A patch of helix, strand and loop, where aromatic and aliphatic side chains lie among several acidic ones, forms the surface that this nanobody covers. The target is a head-tail joining protein from a viral metagenome. Every structure here is predicted, and every binding outcome is inferred from those models rather than measured.

Target: MSEPAVLELELPLERFNMVAAGLQFVIGRPDTEEWLYLLWDKHFDEVLCRCGDMTARVKCVRVFYDDHIKLNKWRIELGKVIATENWGEANPVDIILESTVLG

Starting nanobody: DVQLVESGGGLVQPGGSLRLSCAASESGYILRSVAWYRQGPGEQRELVAVILDSGVTDYADSVKGRFTISRDNAKNMVYLLMSNLRPEDTAVYYCNRRRGSPWGQGTQVTVSS

Numbering runs sequentially along each chain, without an antibody scheme. Each mutant is built on and compared with the incumbent, the best design so far.

What does S33G do in the binder's CDR1?

Prediction: It is expected to give a far weaker binder. Ser33 rests against target Tyr65 and hydrogen-bonds to Asp67. Glycine has no side chain to offer either one, and the mutant cannot be placed reliably.

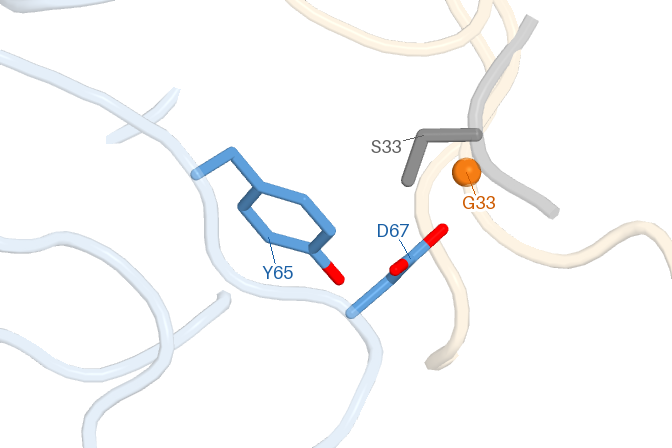
S33G beside target Tyr65 and Asp67, with the old side chain gray, the new one orange and target residues blue. These views use one predicted model apiece and draw its polar contacts as dashes; some don't hold up in repeat predictions, and the text doesn't count them.

How does L52M in CDR2 fare?

Prediction: The mutation is predicted to destabilize the complex greatly. Leu52 nestles against target Leu36, Trp40 and Tyr65, whereas methionine yields no trustworthy model. Both are hydrophobic, so leucine's branched shape may matter.

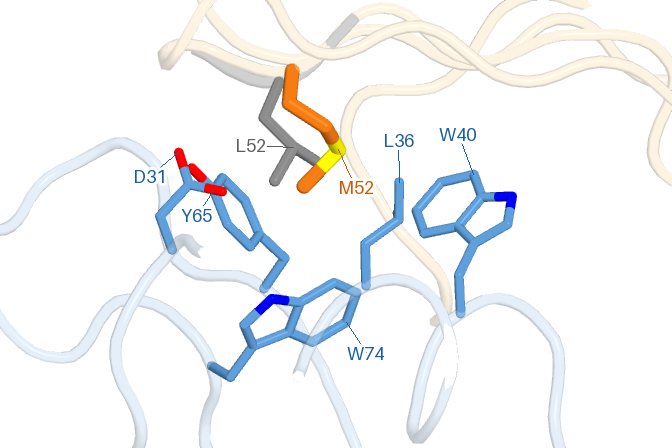
L52M among target Leu36, Trp40, Tyr65 and Trp74.

What follows from S33R in CDR1?

Prediction: A much weaker binder is expected, with an uncertain binding mode. Arginine is probably too long for the space where serine meets target Tyr65 and Asp67, despite its complementary charge.

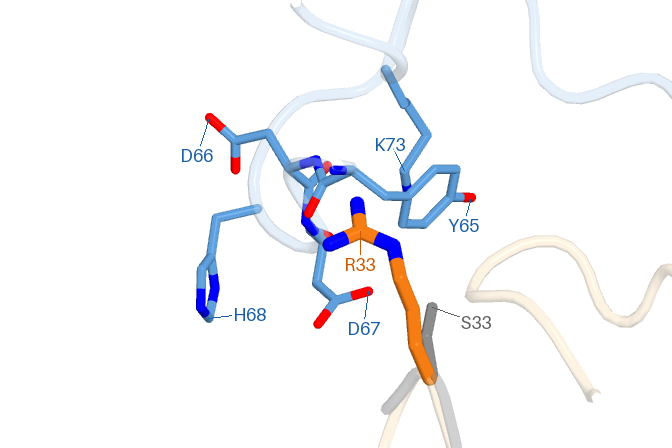
S33R overlaid on the earlier pose, near target Tyr65 and Asp67.

What is the effect of V50E in CDR2?

Prediction: It is predicted to destabilize the complex severely. Val50 covers target Leu36 and Trp40, and no dependable pose emerges with glutamate. Burying a charge against these nonpolar groups is likely costly.

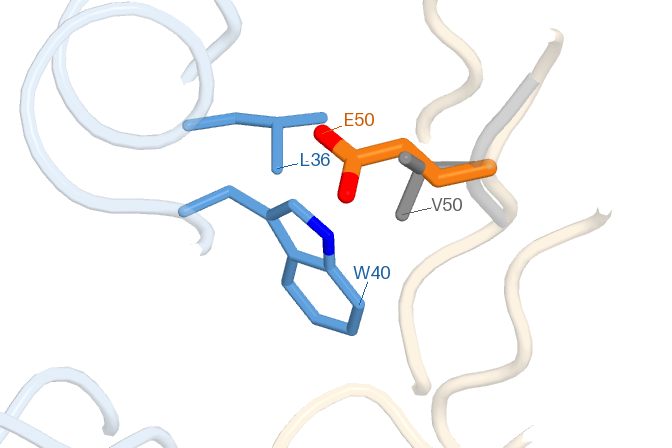
V50E overlaid on the earlier pose, beside target Leu36 and Trp40.

How does CDR2 respond to V56G?

Prediction: This mutant is expected to be a far weaker binder. Val56 leans on target Glu33, while the glycine version has no clear placement. Lost packing or a looser loop could be responsible.

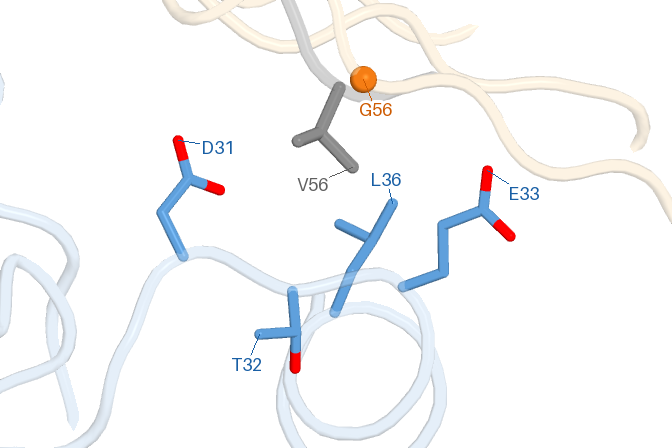
V56G with target Asp31, Thr32, Glu33 and Leu36.

What happens when D53R reverses a charge in CDR2?

Prediction: The binder is expected to be weaker. Asp53 sits against the like-charged target Asp67 but forms a salt bridge with Lys73. Arginine would forfeit that bridge and may crowd the site, though its model is too uncertain to tell.

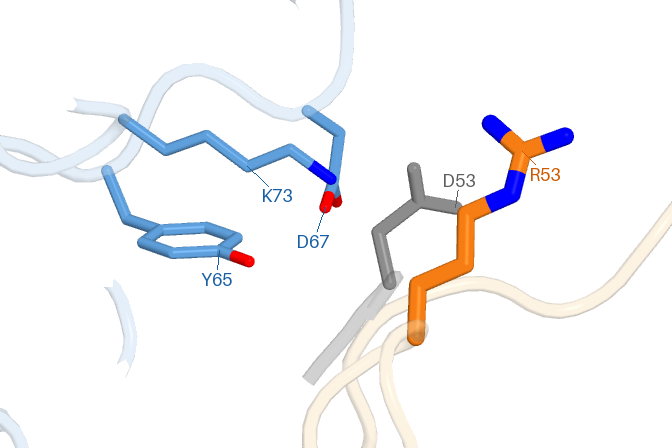
D53R near target Tyr65, Asp67 and Lys73.

What do S33T, D53S and R99S, one in each CDR, do together?

Prediction: They are predicted to stabilize the complex, and this mutant becomes the incumbent. Thr33 keeps a hydrogen bond to target Asp67, loses the backbone one, and packs against Trp40 instead of Tyr65. Ser53 hydrogen-bonds to target Asp67 and Lys73, giving up the salt bridge but plausibly relieving repulsion. Where Arg99 bonds to the backbone of target Asp41, Ser99 makes backbone and side-chain hydrogen bonds with that residue. Binder Arg98 also gains contact with target Trp40. No single mutation can be credited.

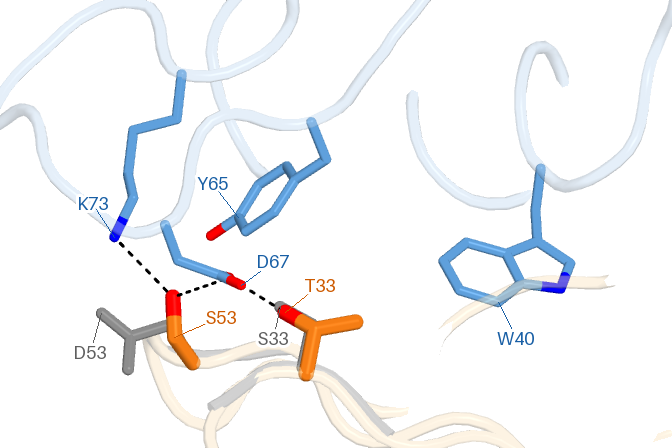
D53S and S33T with target Trp40, Tyr65, Asp67 and Lys73.

What does L52K in CDR2 do to this incumbent?

Prediction: It is expected to make a much weaker binder. Leucine's contacts with target Leu36, Trp40 and Tyr65 give way to an unreliable model. As with methionine, a flexible chain may fit poorly, and lysine adds a charge in nonpolar surroundings.

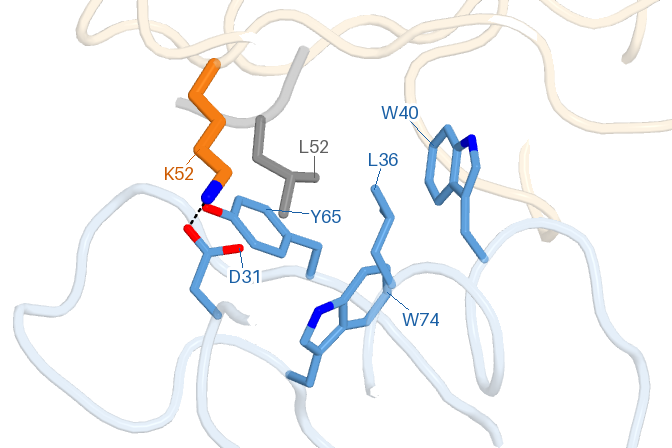
L52K among target Leu36, Trp40, Tyr65 and Trp74.

How do V56L and D58I in CDR2 combine with R98Y in CDR3?

Prediction: The set is predicted to destabilize the complex sharply. The original residues touch target Glu33, Leu36 and Trp40, respectively. Without a credible structure for the mutant, contacts cannot explain the loss or assign blame.

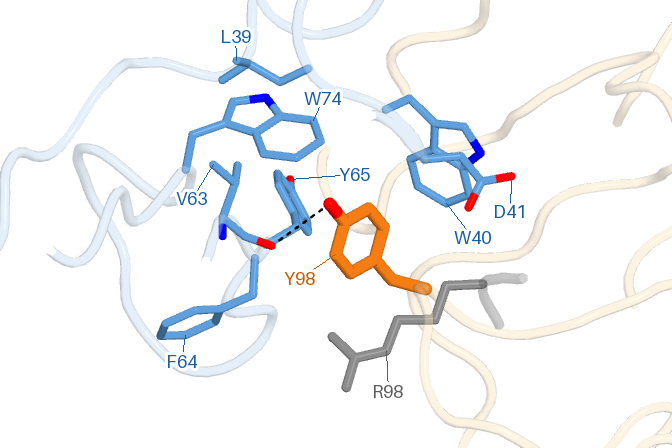
R98Y near target Trp40, Asp41 and Tyr65.

What comes of T57Y in CDR2?

Prediction: A far weaker binder is expected, with no settled pose. Thr57 only grazes target Glu33 and Leu36, so its contacts do not account for so large an effect.

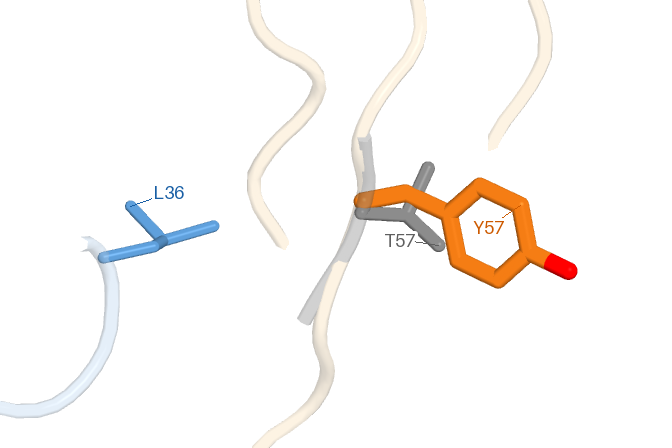
T57Y overlaid on the earlier pose, beside target Leu36.

And S54Y, in the same loop?

Prediction: The mutation is predicted to destabilize the complex greatly. Ser54 hydrogen-bonds to target Asp31, and the tyrosine mutant cannot be positioned with confidence. Its hydroxyl, at the end of a bulky ring, probably cannot stand in for serine's.

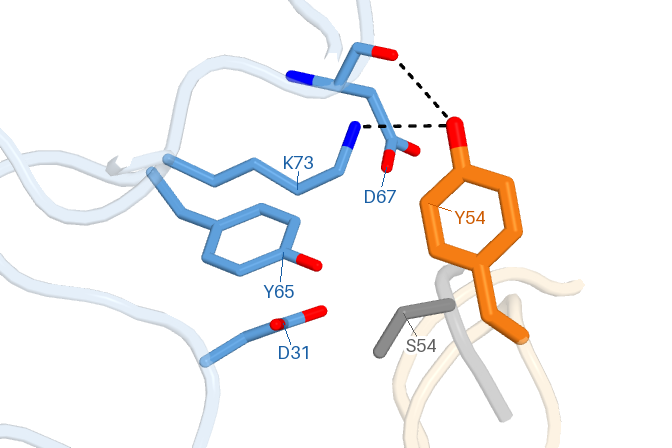
S54Y with target Asp31, Tyr65, Asp67 and Lys73.

What difference does V56I make in CDR2?

Prediction: The mutant is expected to be a far stronger binder and takes over as incumbent. Valine contacts target Glu33, while isoleucine also reaches Asp31 and Thr32, suggesting that the extra carbon fills spare room. Binder Leu52 gains packing against target Trp74, and binder Ser54 a hydrogen bond to target Tyr65, although binder Ser53 loses its bond to target Lys73.

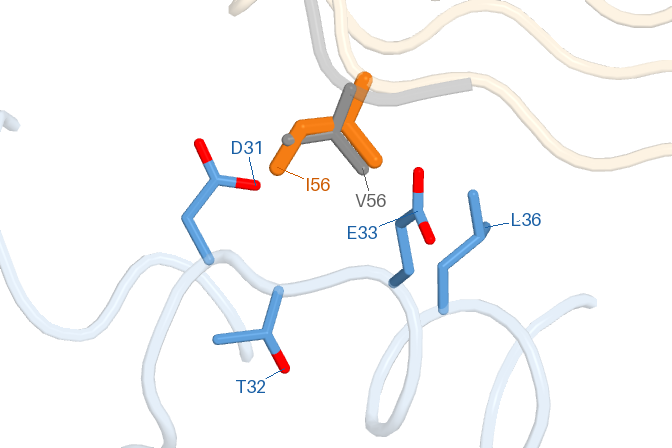
V56I beside target Asp31, Thr32, Glu33 and Leu36.

What results from L52F and S53R in CDR2 with S99G in CDR3?

Prediction: Together they are predicted to destabilize the complex severely, leaving its geometry in doubt. In the incumbent, Leu52 fits against target Leu36, Trp40, Tyr65 and Trp74, and the serines bond to target Asp67 and Asp41. Added bulk or lost hydrogen bonds could each contribute.

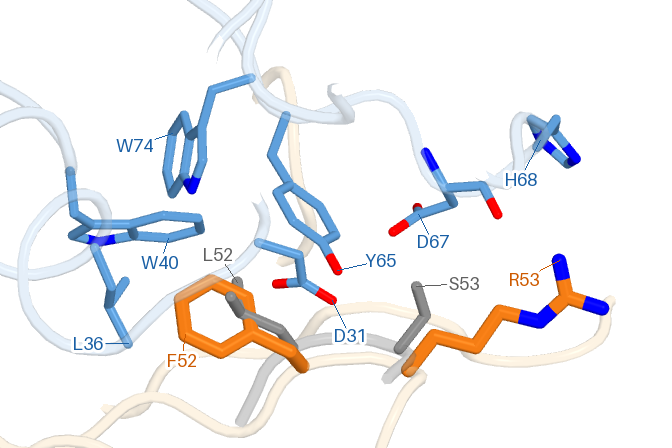
L52F and S53R overlaid on the earlier pose, near target Leu36, Trp40, Tyr65 and Asp67.

How does R32W in CDR1 fare?

Prediction: A weaker binder is expected. Arg32 lies against target Asp67 and His68, but tryptophan keeps only Asp67. Removing a positive charge near that aspartate may add to the cost.

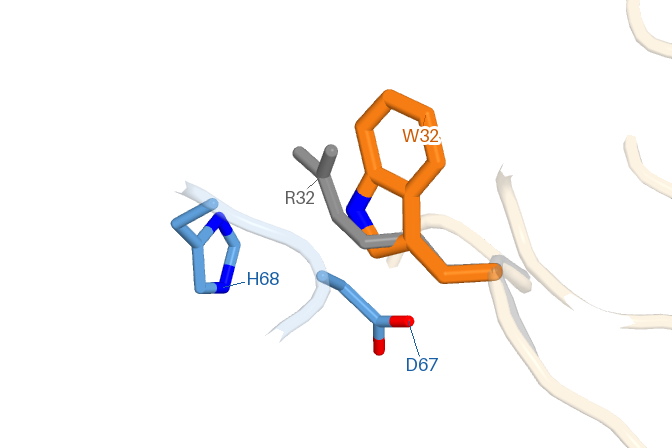
R32W beside target Asp67 and His68.

What does D58M do in CDR2?

Prediction: It is predicted to stabilize the complex and is carried forward. Asp58 touches only target Leu36, whereas methionine spans target Leu36, Tyr37 and Trp40. A long nonpolar chain seems to suit this patch better than a carboxylate, even though binder Leu52 loses contact with target Trp40.

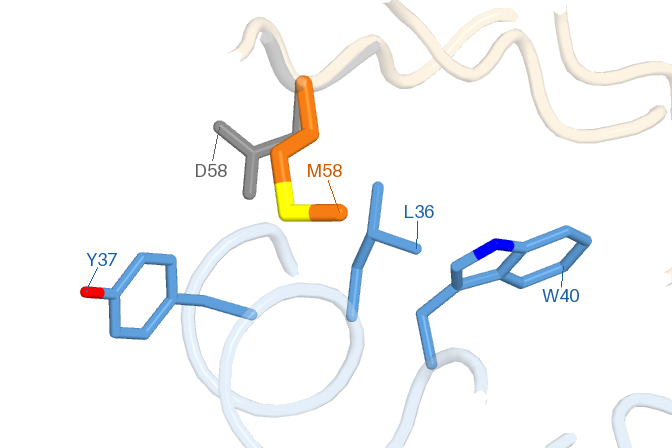
D58M with target Leu36, Tyr37 and Trp40.

What is the effect of S54R in CDR2?

Prediction: This mutant is expected to be a much weaker binder. Serine's hydrogen bonds to target Asp31 and Tyr65 are exchanged for a salt bridge to Asp31 and packing against Asn72. Binder Ser53 switches its hydrogen bond from target Asp67 to Asn72, and binder Arg32 leaves target His68. The losses apparently outweigh both the bridge and a new backbone bond between binder Thr33 and target Asp67.

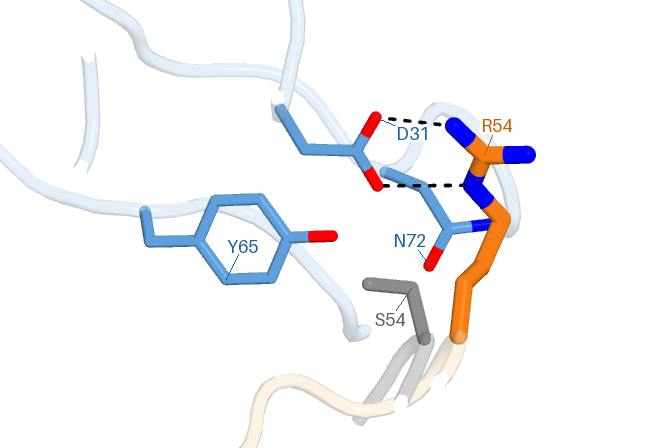
S54R near target Asp31, Tyr65 and Asn72.

What happens with T33S in CDR1 plus S53D and M58A in CDR2?

Prediction: The combination is predicted to destabilize the complex greatly. Ser33 trades target Trp40 for Tyr65 and regains its backbone bond to Asp67. Asp53 bridges to target Lys73 and bonds to Tyr65, but sits near the negative Asp31 and Asp67. Ala58 keeps target Leu36 while losing Tyr37 and Trp40. Binder Arg32 and Leu52 recover earlier contacts, but Ser54 loses its bond to target Tyr65. Repulsion and reduced packing are plausible causes that cannot be separated here.

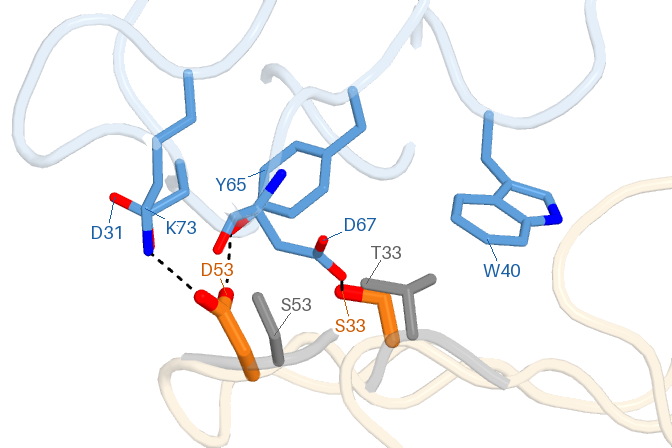
S53D and T33S with target Asp31, Trp40, Tyr65, Asp67 and Lys73.

The best design overall carries S33T, D53S, V56I, D58M and R99S. Its interface is modelled with confidence, and it is expected to be a far stronger binder than the starting nanobody.

Final nanobody: DVQLVESGGGLVQPGGSLRLSCAASESGYILRTVAWYRQGPGEQRELVAVILSSGITMYADSVKGRFTISRDNAKNMVYLLMSNLRPEDTAVYYCNRRSGSPWGQGTQVTVSS

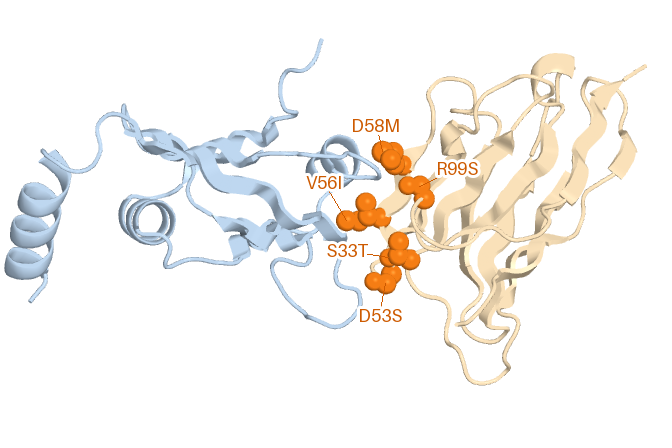
The final complex, with the target pale blue, the binder pale orange and side chains that differ from the start as orange spheres.

Against this target, the predictions favor nonpolar cover for Leu36, Trp40 and the neighboring aromatics, supplied by binder Ala35, Leu47, Val50, Leu52 and Met58. Leucine is preferred to every replacement tried at binder position 52. Isoleucine suits position 56, where it lies along target Asp31 to Glu33.

For the target's aspartates, the predictions favor neutral hydroxyl groups: binder Thr33 and Ser53 for Asp67, binder Ser54 for Asp31, and binder Ser99 and framework Tyr37 for Asp41. The choices at 33, 53 and 99 are supported only as a set. Binder Arg32 is worth keeping beside target Asp67 and His68.

The models argue against charges at binder positions 50 and 52, glycine at 33 or 56, and tyrosine at 54 or 57. They also disfavor arginine at 33, 53 or 54, where a compact fit appears to count for more than an opposite charge.